Scientist: The target is an acyl carrier protein from Streptosporangiaceae, and the site is a patch of helices and loops where exposed hydrophobic side chains lie among acidic ones. The binder is a nanobody, and both chains are numbered sequentially.

Target: MQKFTLDDLKRVVGKCLGASEAAELTEESADTPFEKLGLDSLARYEVVTVIQEELRLPIPDDDVDQMATARMVLDYVNGRLAGVAP

Starting nanobody: QVQLQESGGGLVQAGGSLRLSCAASGRTFGIIREGWFRKAPGKEREFVAAINLSRGTTYYADSVKGRFAFSRDNAKNTVYLQMNSLKPEDTAVYYCVAIQRSGGSRDGRDKLEYWGQGTQVTVSS

Here is the predicted structure of the unmutated complex.
């Protein structure tokens, strides 16, 4: 059971959206809203869907709507993984 | 520039079906994702369904999984949303969205977002 890292998120974004979009995600941009990084209205739902599938971790749509930054995604997923793996 | 034209909305009894269409016209090259959102009065707009055109995969909101099916006719630049087993809670204006990679971006990261005018779906009990 590994932590879900920024590099993991970048890999998923690269797979879903492309290298340009993945390159926007850095430690410096982790608290920048996805909208400001040029990620479109649909991108968040696709990325989180892939995360759910890869980690077998259900994420309610209402929670996806609240994850507006890379840090929020990382914190959410890691919080769920910690709760699953005591 | 892309224009999106929705059609297929209307009034239907609970348990019934409708098929929404969204035809894209204009400079449609470079569209990479398409999808549907819906807005009911007094509620925030919510995601319904979408497709990633480069991966060929579709995604659905949990509230519509198993009832709605997204499809696309590439030759016509048209997406469809087949809505089955409709419930009063599905009543909303449905909007088509298309995401196009900007040809004017120096680094290729800019996206253009196009929204249709919306089509009303009303599901009576």

Colleague: The structures and binding effects, however plausible, are all computed rather than measured. Initially, the binder's Phe37, Phe47, Ala50 and Val97 gather around target Leu42, with polar contacts to target Asp40, Ser41 and Glu46 nearby.

Scientist: The first round makes R33Y, N52R and K111H. Arg33 pairs with target Asp40, Asn52 hydrogen-bonds to target Cys16 and Glu46, and Lys111 pairs with target Glu21. What happens?

Colleague: Predicted affinity falls sharply, and no reliable pose emerges. Losing two salt bridges while enlarging residue 52 may be too much.

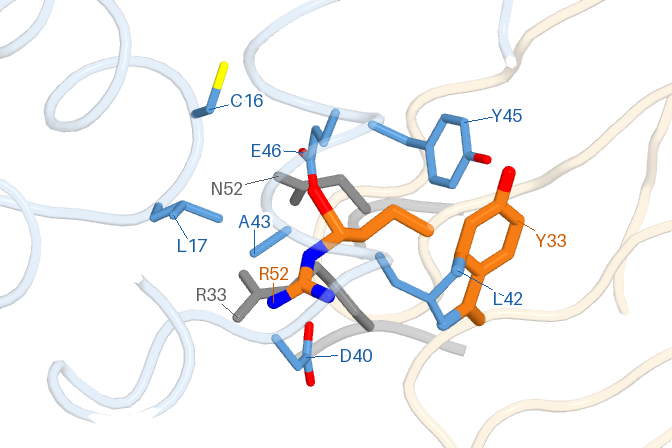
N52R and R33Y near target Asp40, Leu42 and Glu46, with old side chains gray, new ones orange and target residues blue. Each close-up shows one of several predicted models, with close polar atoms joined by dashes; the text goes by what most predictions agree on, which may be fewer bonds.

Scientist: What about R33G and I99F? Both original residues touch target Asp40.

Colleague: They are strongly disfavored by the calculation, with no dependable pose. Glycine cannot form the salt bridge, and phenylalanine may crowd the spot.

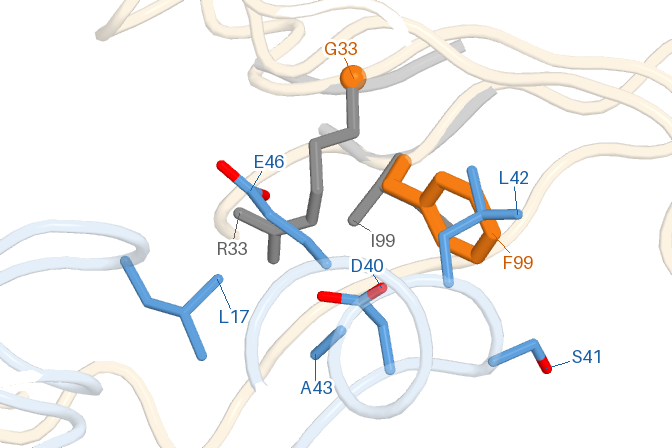
R33G and I99F near target Asp40 and Leu42.

Scientist: And G35L, D107F and R109K? Gly35 grazes target Leu42, Asp107 grazes target Ser20, and Arg109 has no stable partner.

Colleague: This variant is predicted to bind much worse, and its placement is uncertain. Leucine may take space that target Leu42 needs.

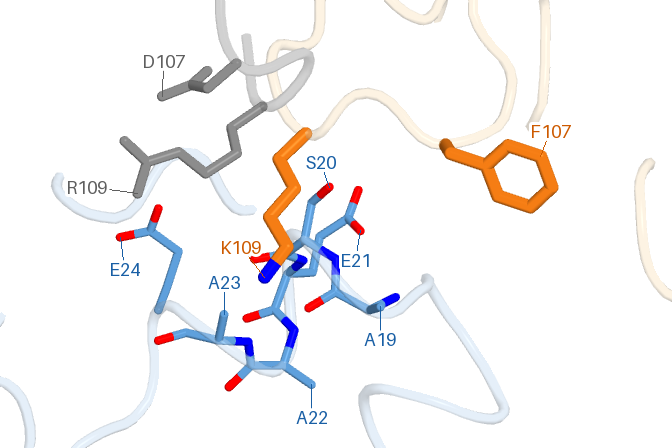
R109K and D107F near target Ser20, Glu21 and Glu24.

Scientist: Next come S54R, Y59F and K111H. Ser54 has no lasting contact, Tyr59 hydrogen-bonds to target Glu46, and Lys111 pairs with target Glu21.

Colleague: They are expected to help, and this becomes the best design so far. Arg54 bonds to the backbone of target Leu17, Phe59 lies against target Tyr45, Glu46 and Thr49, and His111 hydrogen-bonds to Glu21. The added backbone bond and ring packing may outweigh the lost hydroxyl.

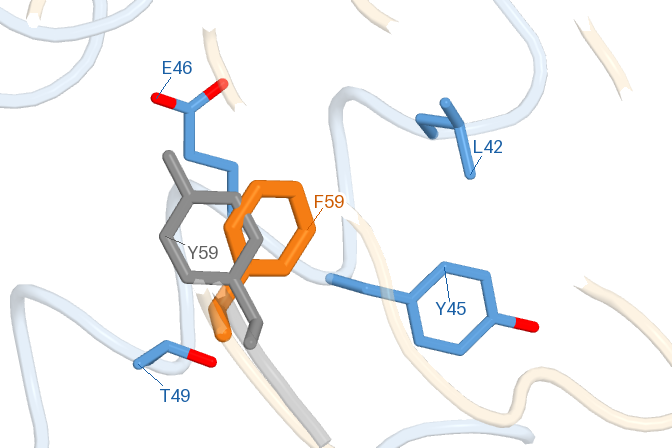
Y59F beside target Tyr45, Glu46 and Thr49.

Scientist: From there, what of R54F, R55Y, F59M and R109S? Arg54 and Phe59 hold those new contacts, Arg55 pairs with target Glu46, and Arg109 is free.

Colleague: Predicted affinity drops steeply, with no credible pose. Removing three arginines probably weakens attraction to this acidic target.

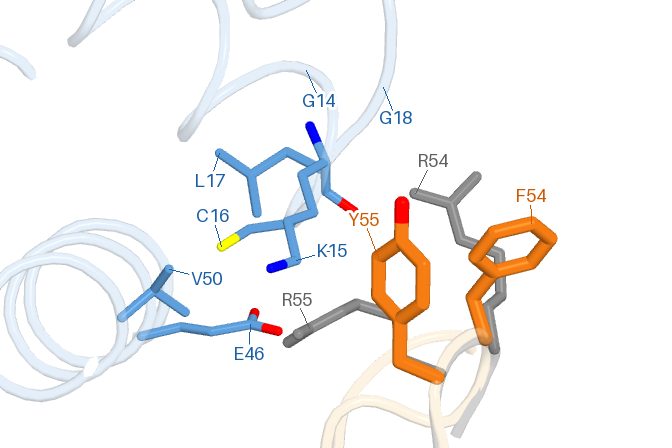
R55Y and R54F near target Cys16, Leu17 and Glu46.

Scientist: How about R33Y, E34M, N52Y and E113D? On the target, Arg33 pairs with Asp40, Glu34 brushes Leu42, Asn52 bonds to Cys16 and Glu46, and Glu113 bonds to Ser41.

Colleague: They are expected to hurt badly, and the pose is unresolved. The tyrosines may not fit, and aspartate may fall short of Ser41.

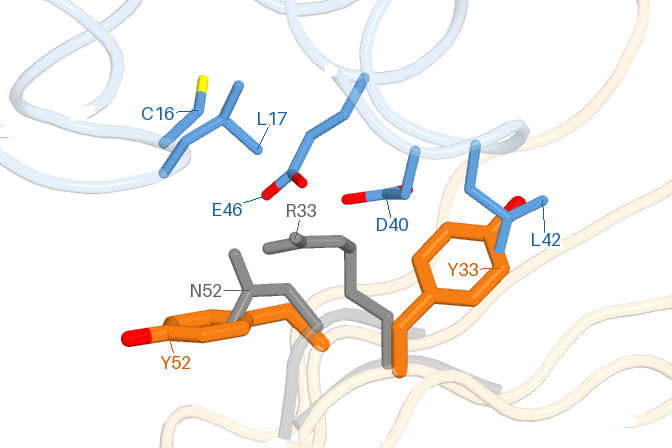
R33Y and N52Y near target Asp40, Leu42 and Glu46.

Scientist: And G35T with F59D? Gly35 skims target Leu42, while Phe59 covers target Tyr45, Glu46 and Thr49.

Colleague: The pair is predicted to be highly deleterious, leaving no trustworthy pose. Aspartate replaces a packing ring with negative charge beside Glu46, which likely repels it.

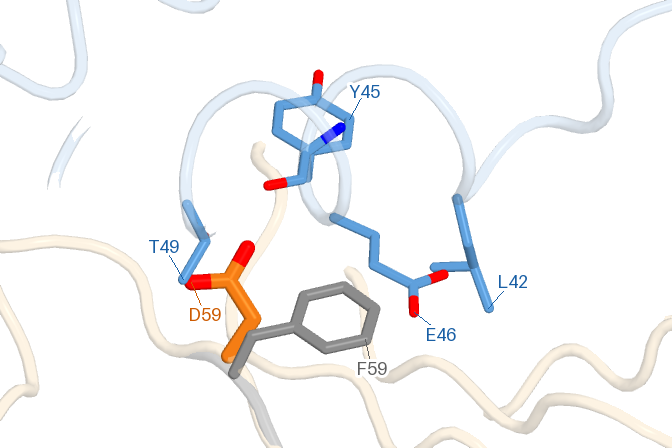
F59D near target Tyr45, Glu46 and Thr49.

Scientist: What do L53W, R55K and H111K do? Leu53 has no steady partner, Arg55 pairs with target Glu46, and His111 bonds to target Glu21.

Colleague: Predicted binding is far worse. Trp53 finds no partner, and Lys111 regains the Glu21 salt bridge, but Lys55 only touches target Cys16. Charge alone may not replace arginine's reach toward Glu46.

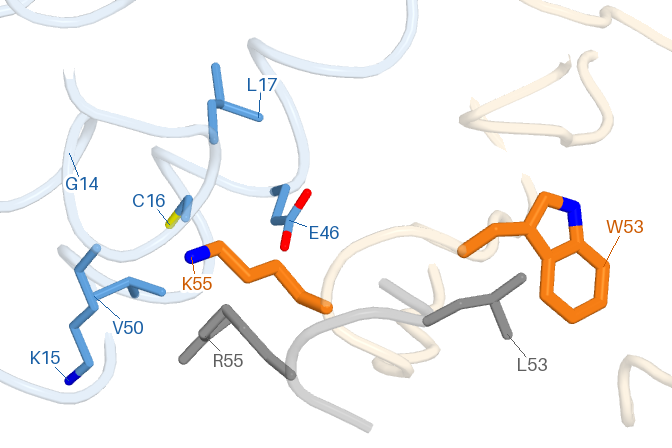
R55K and L53W near target Cys16 and Glu46.

Scientist: Now take F59H, R109T and E113T. Phe59 rests on target Tyr45, Glu46 and Thr49, Arg109 is free, and Glu113 bonds to target Ser41.

Colleague: The calculation strongly disfavors them. The pose shifts, with His59 bonding to Glu46 but leaving Tyr45, while binder Asn52 loses Glu46. Thr109 makes only a glancing contact, and Thr113 seems too short to hold Ser41.

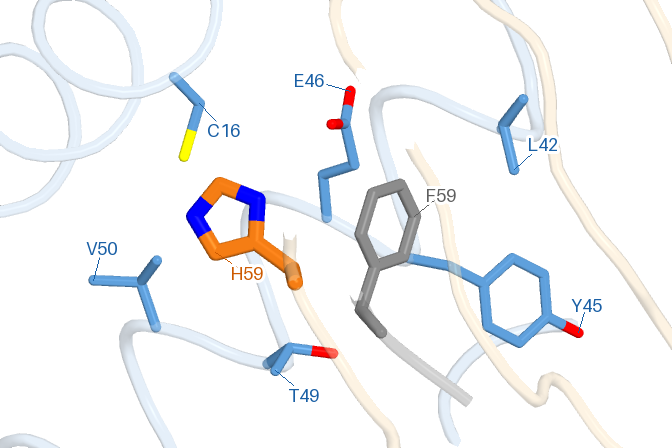
F59H among target Tyr45, Glu46, Thr49 and Val50.

Scientist: What about N52S, V97I and D107S? Asn52 bonds to target Cys16 and Glu46, Val97 touches target Leu42, and Asp107 has no stable contact.

Colleague: They are predicted to be beneficial and carry forward. Ser52 keeps the Glu46 bond, Ile97 stays against Leu42, and Ser107 brushes target Ser20, although the Cys16 bond and Arg54's bond to target Leu17 disappear. Fuller packing and less negative charge could explain the gain.

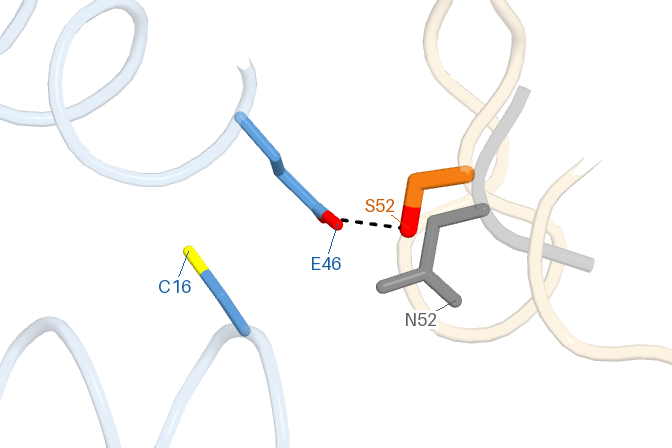
N52S beside target Cys16 and Glu46.

Scientist: And R33H with S102L? Arg33 now pairs with target Asp40 and Glu46 and touches target Leu42, while Ser102 has no regular contact.

Colleague: Predicted affinity rises, so both are kept. His33 hydrogen-bonds to both acids and still touches Leu42, Arg54 gains a bond to target Lys15's backbone, and Leu102 remains free. A compact polar ring may fit better here.

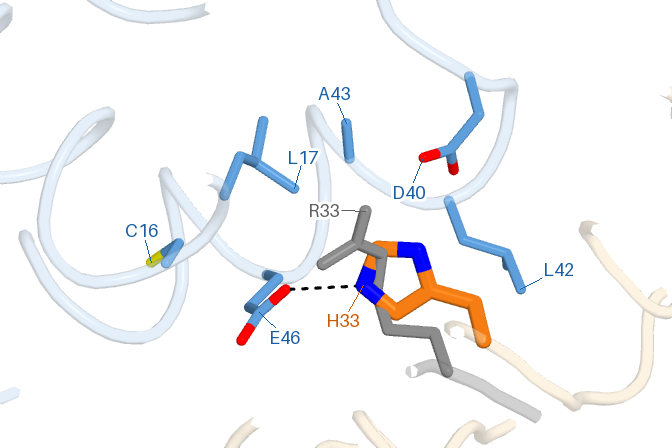
R33H among target Asp40, Leu42 and Glu46.

Scientist: How do F29S, I31L, G103P and L112D fare? None of the old residues touches the target steadily.

Colleague: The variant is predicted to bind better and becomes the best design so far. The new residues make no steady contact either, but His33 now packs against target Asp40 and binder Gly108's backbone bonds to target Glu21. Any explanation is indirect, perhaps a change in loop shape.

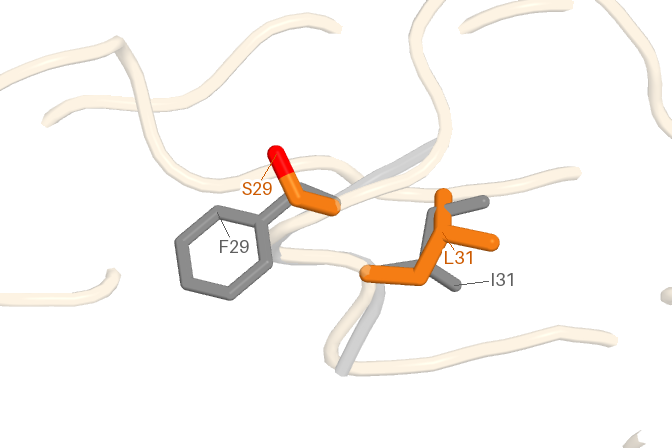
F29S and I31L, with no target residue close enough to draw.

Scientist: What of G35S, S52N and I99L? On the target, Gly35 grazes Leu42, Ser52 bonds to Glu46, and Ile99 touches Asp40.

Colleague: They are expected to hurt greatly, and no convincing pose remains. Asn52 was accommodated earlier, so crowding at 35 or a changed shape at 99 may matter more.

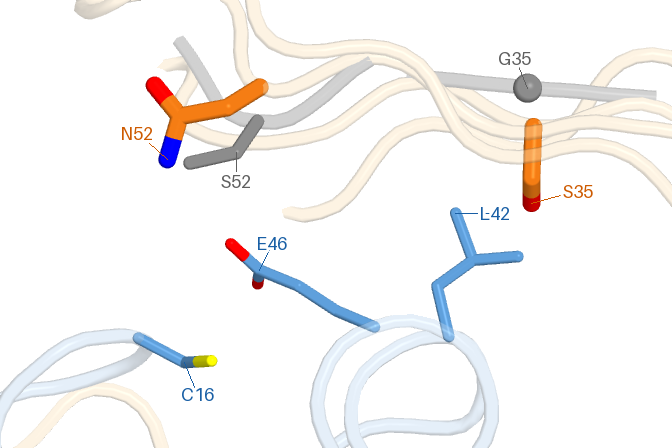
S52N and G35S near target Cys16, Leu42 and Glu46.

Scientist: Consider S52E, R55L, I97M and I99N. Ser52 and Arg55 hold target Glu46, Ile97 touches target Leu42, and Ile99 touches target Asp40.

Colleague: Predicted affinity falls a long way. Met97 and Asn99 keep their partners, but Leu55 loses the salt bridge and Glu52 puts an acid against Glu46, probably turning attraction into repulsion.

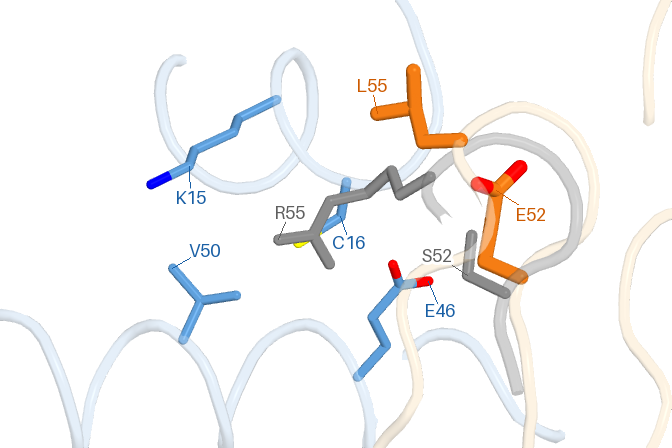
R55L and S52E near target Lys15 and Glu46.

Scientist: And F59Y, S107G and R109H? Phe59 covers target Tyr45, Glu46 and Thr49. Ser107 and Arg109 now bond to target Ser20, and Arg109 also pairs with target Glu24.

Colleague: They are predicted to be strongly deleterious. Tyr59 packs much as before, but both Ser20 bonds vanish, and His109 only hydrogen-bonds and packs with Glu24. CDR3's weakened hold is the likelier cause.

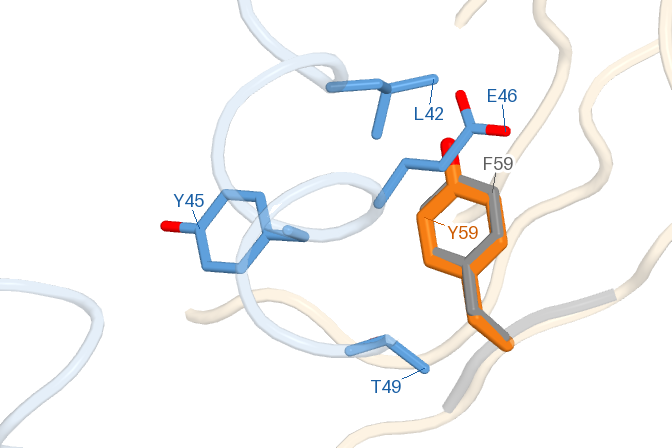
F59Y beside target Tyr45, Glu46 and Thr49.

Scientist: What about H33P, F59Y, I97F and R109P? On the target, His33 holds Asp40 and Glu46, Phe59 covers Tyr45, Ile97 meets Leu42, and Arg109 holds Ser20 and Glu24.

Colleague: The calculation heavily disfavors them and gives no secure pose. Proline cannot supply those hydrogen bonds, and Phe97 may be too bulky.

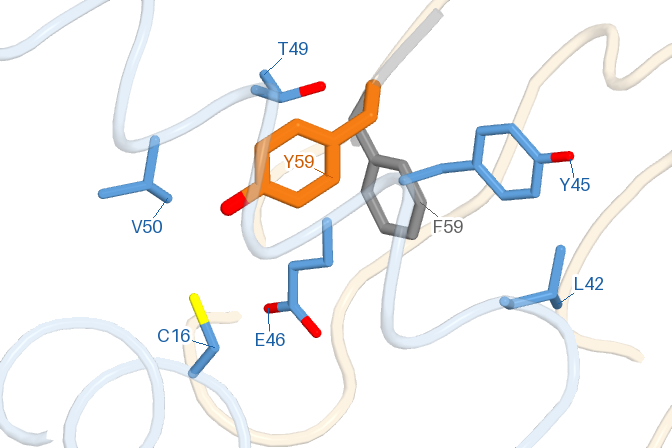
F59Y near target Tyr45, Glu46 and Thr49.

Scientist: And R54T, R55K and I97Q? Arg54 bonds to the backbone of target Lys15 and Cys16, Arg55 pairs with target Glu46, and Ile97 meets target Leu42.

Colleague: Predicted binding is much worse, with the pose undetermined. Shorter side chains may miss the arginines' partners, and polar glutamine suits Leu42 poorly.

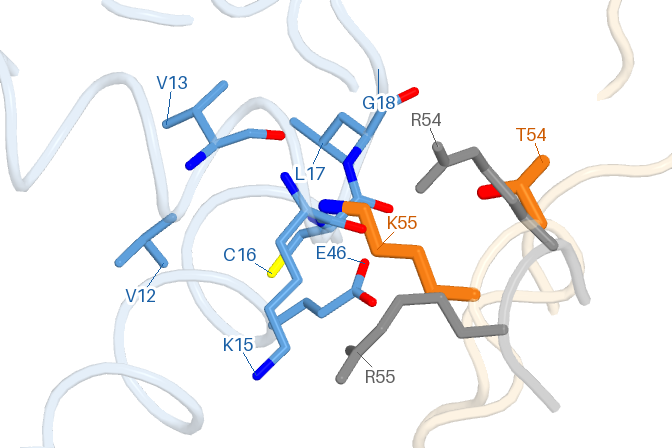
R55K and R54T near target Lys15, Cys16 and Glu46.

Scientist: Which design is best overall?

Colleague: The one from the round with F29S, I31L, G103P and L112D. It has a confidently modelled interface and is predicted to bind far better than the start.

Final nanobody: QVQLQESGGGLVQAGGSLRLSCAASGRTSGLIHEGWFRKAPGKEREFVAAISLRRGTTFYADSVKGRFAFSRDNAKNTVYLQMNSLKPEDTAVYYCIAIQRLPGSRSGRDHDEYWGQGTQVTVSS

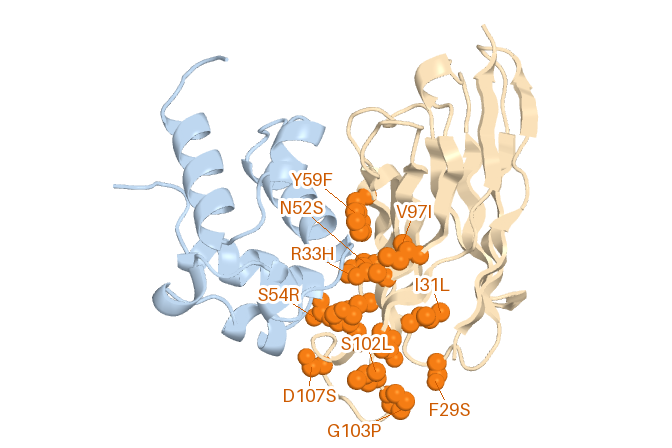
The final complex, with the target pale blue, the binder pale orange and side chains that differ from the start as orange spheres.

Scientist: So what does this target want?

Colleague: The predictions favor a hydrophobic cradle for target Leu42 and Tyr45, built from binder Phe37, Phe47, Ala50, Ile97 and Phe59, with Gly35 apparently leaving room. Around it they favor hydrogen-bond donors for the target's acids: His33 for Asp40 and Glu46, with small Ser52 and long Arg55 also holding Glu46. At the edges, binder Arg54 grips the target backbone, Ser107 and Arg109 hold target Ser20, Arg109 pairs with target Glu24, and Glu113 reaches target Ser41.

They disfavor acids facing Glu46, any side chain tried at 35, bulk at 52, and replacing Arg55 or shortening Glu113. Because every round combines mutations, these preferences are inferences, and no single mutation can claim the credit or blame.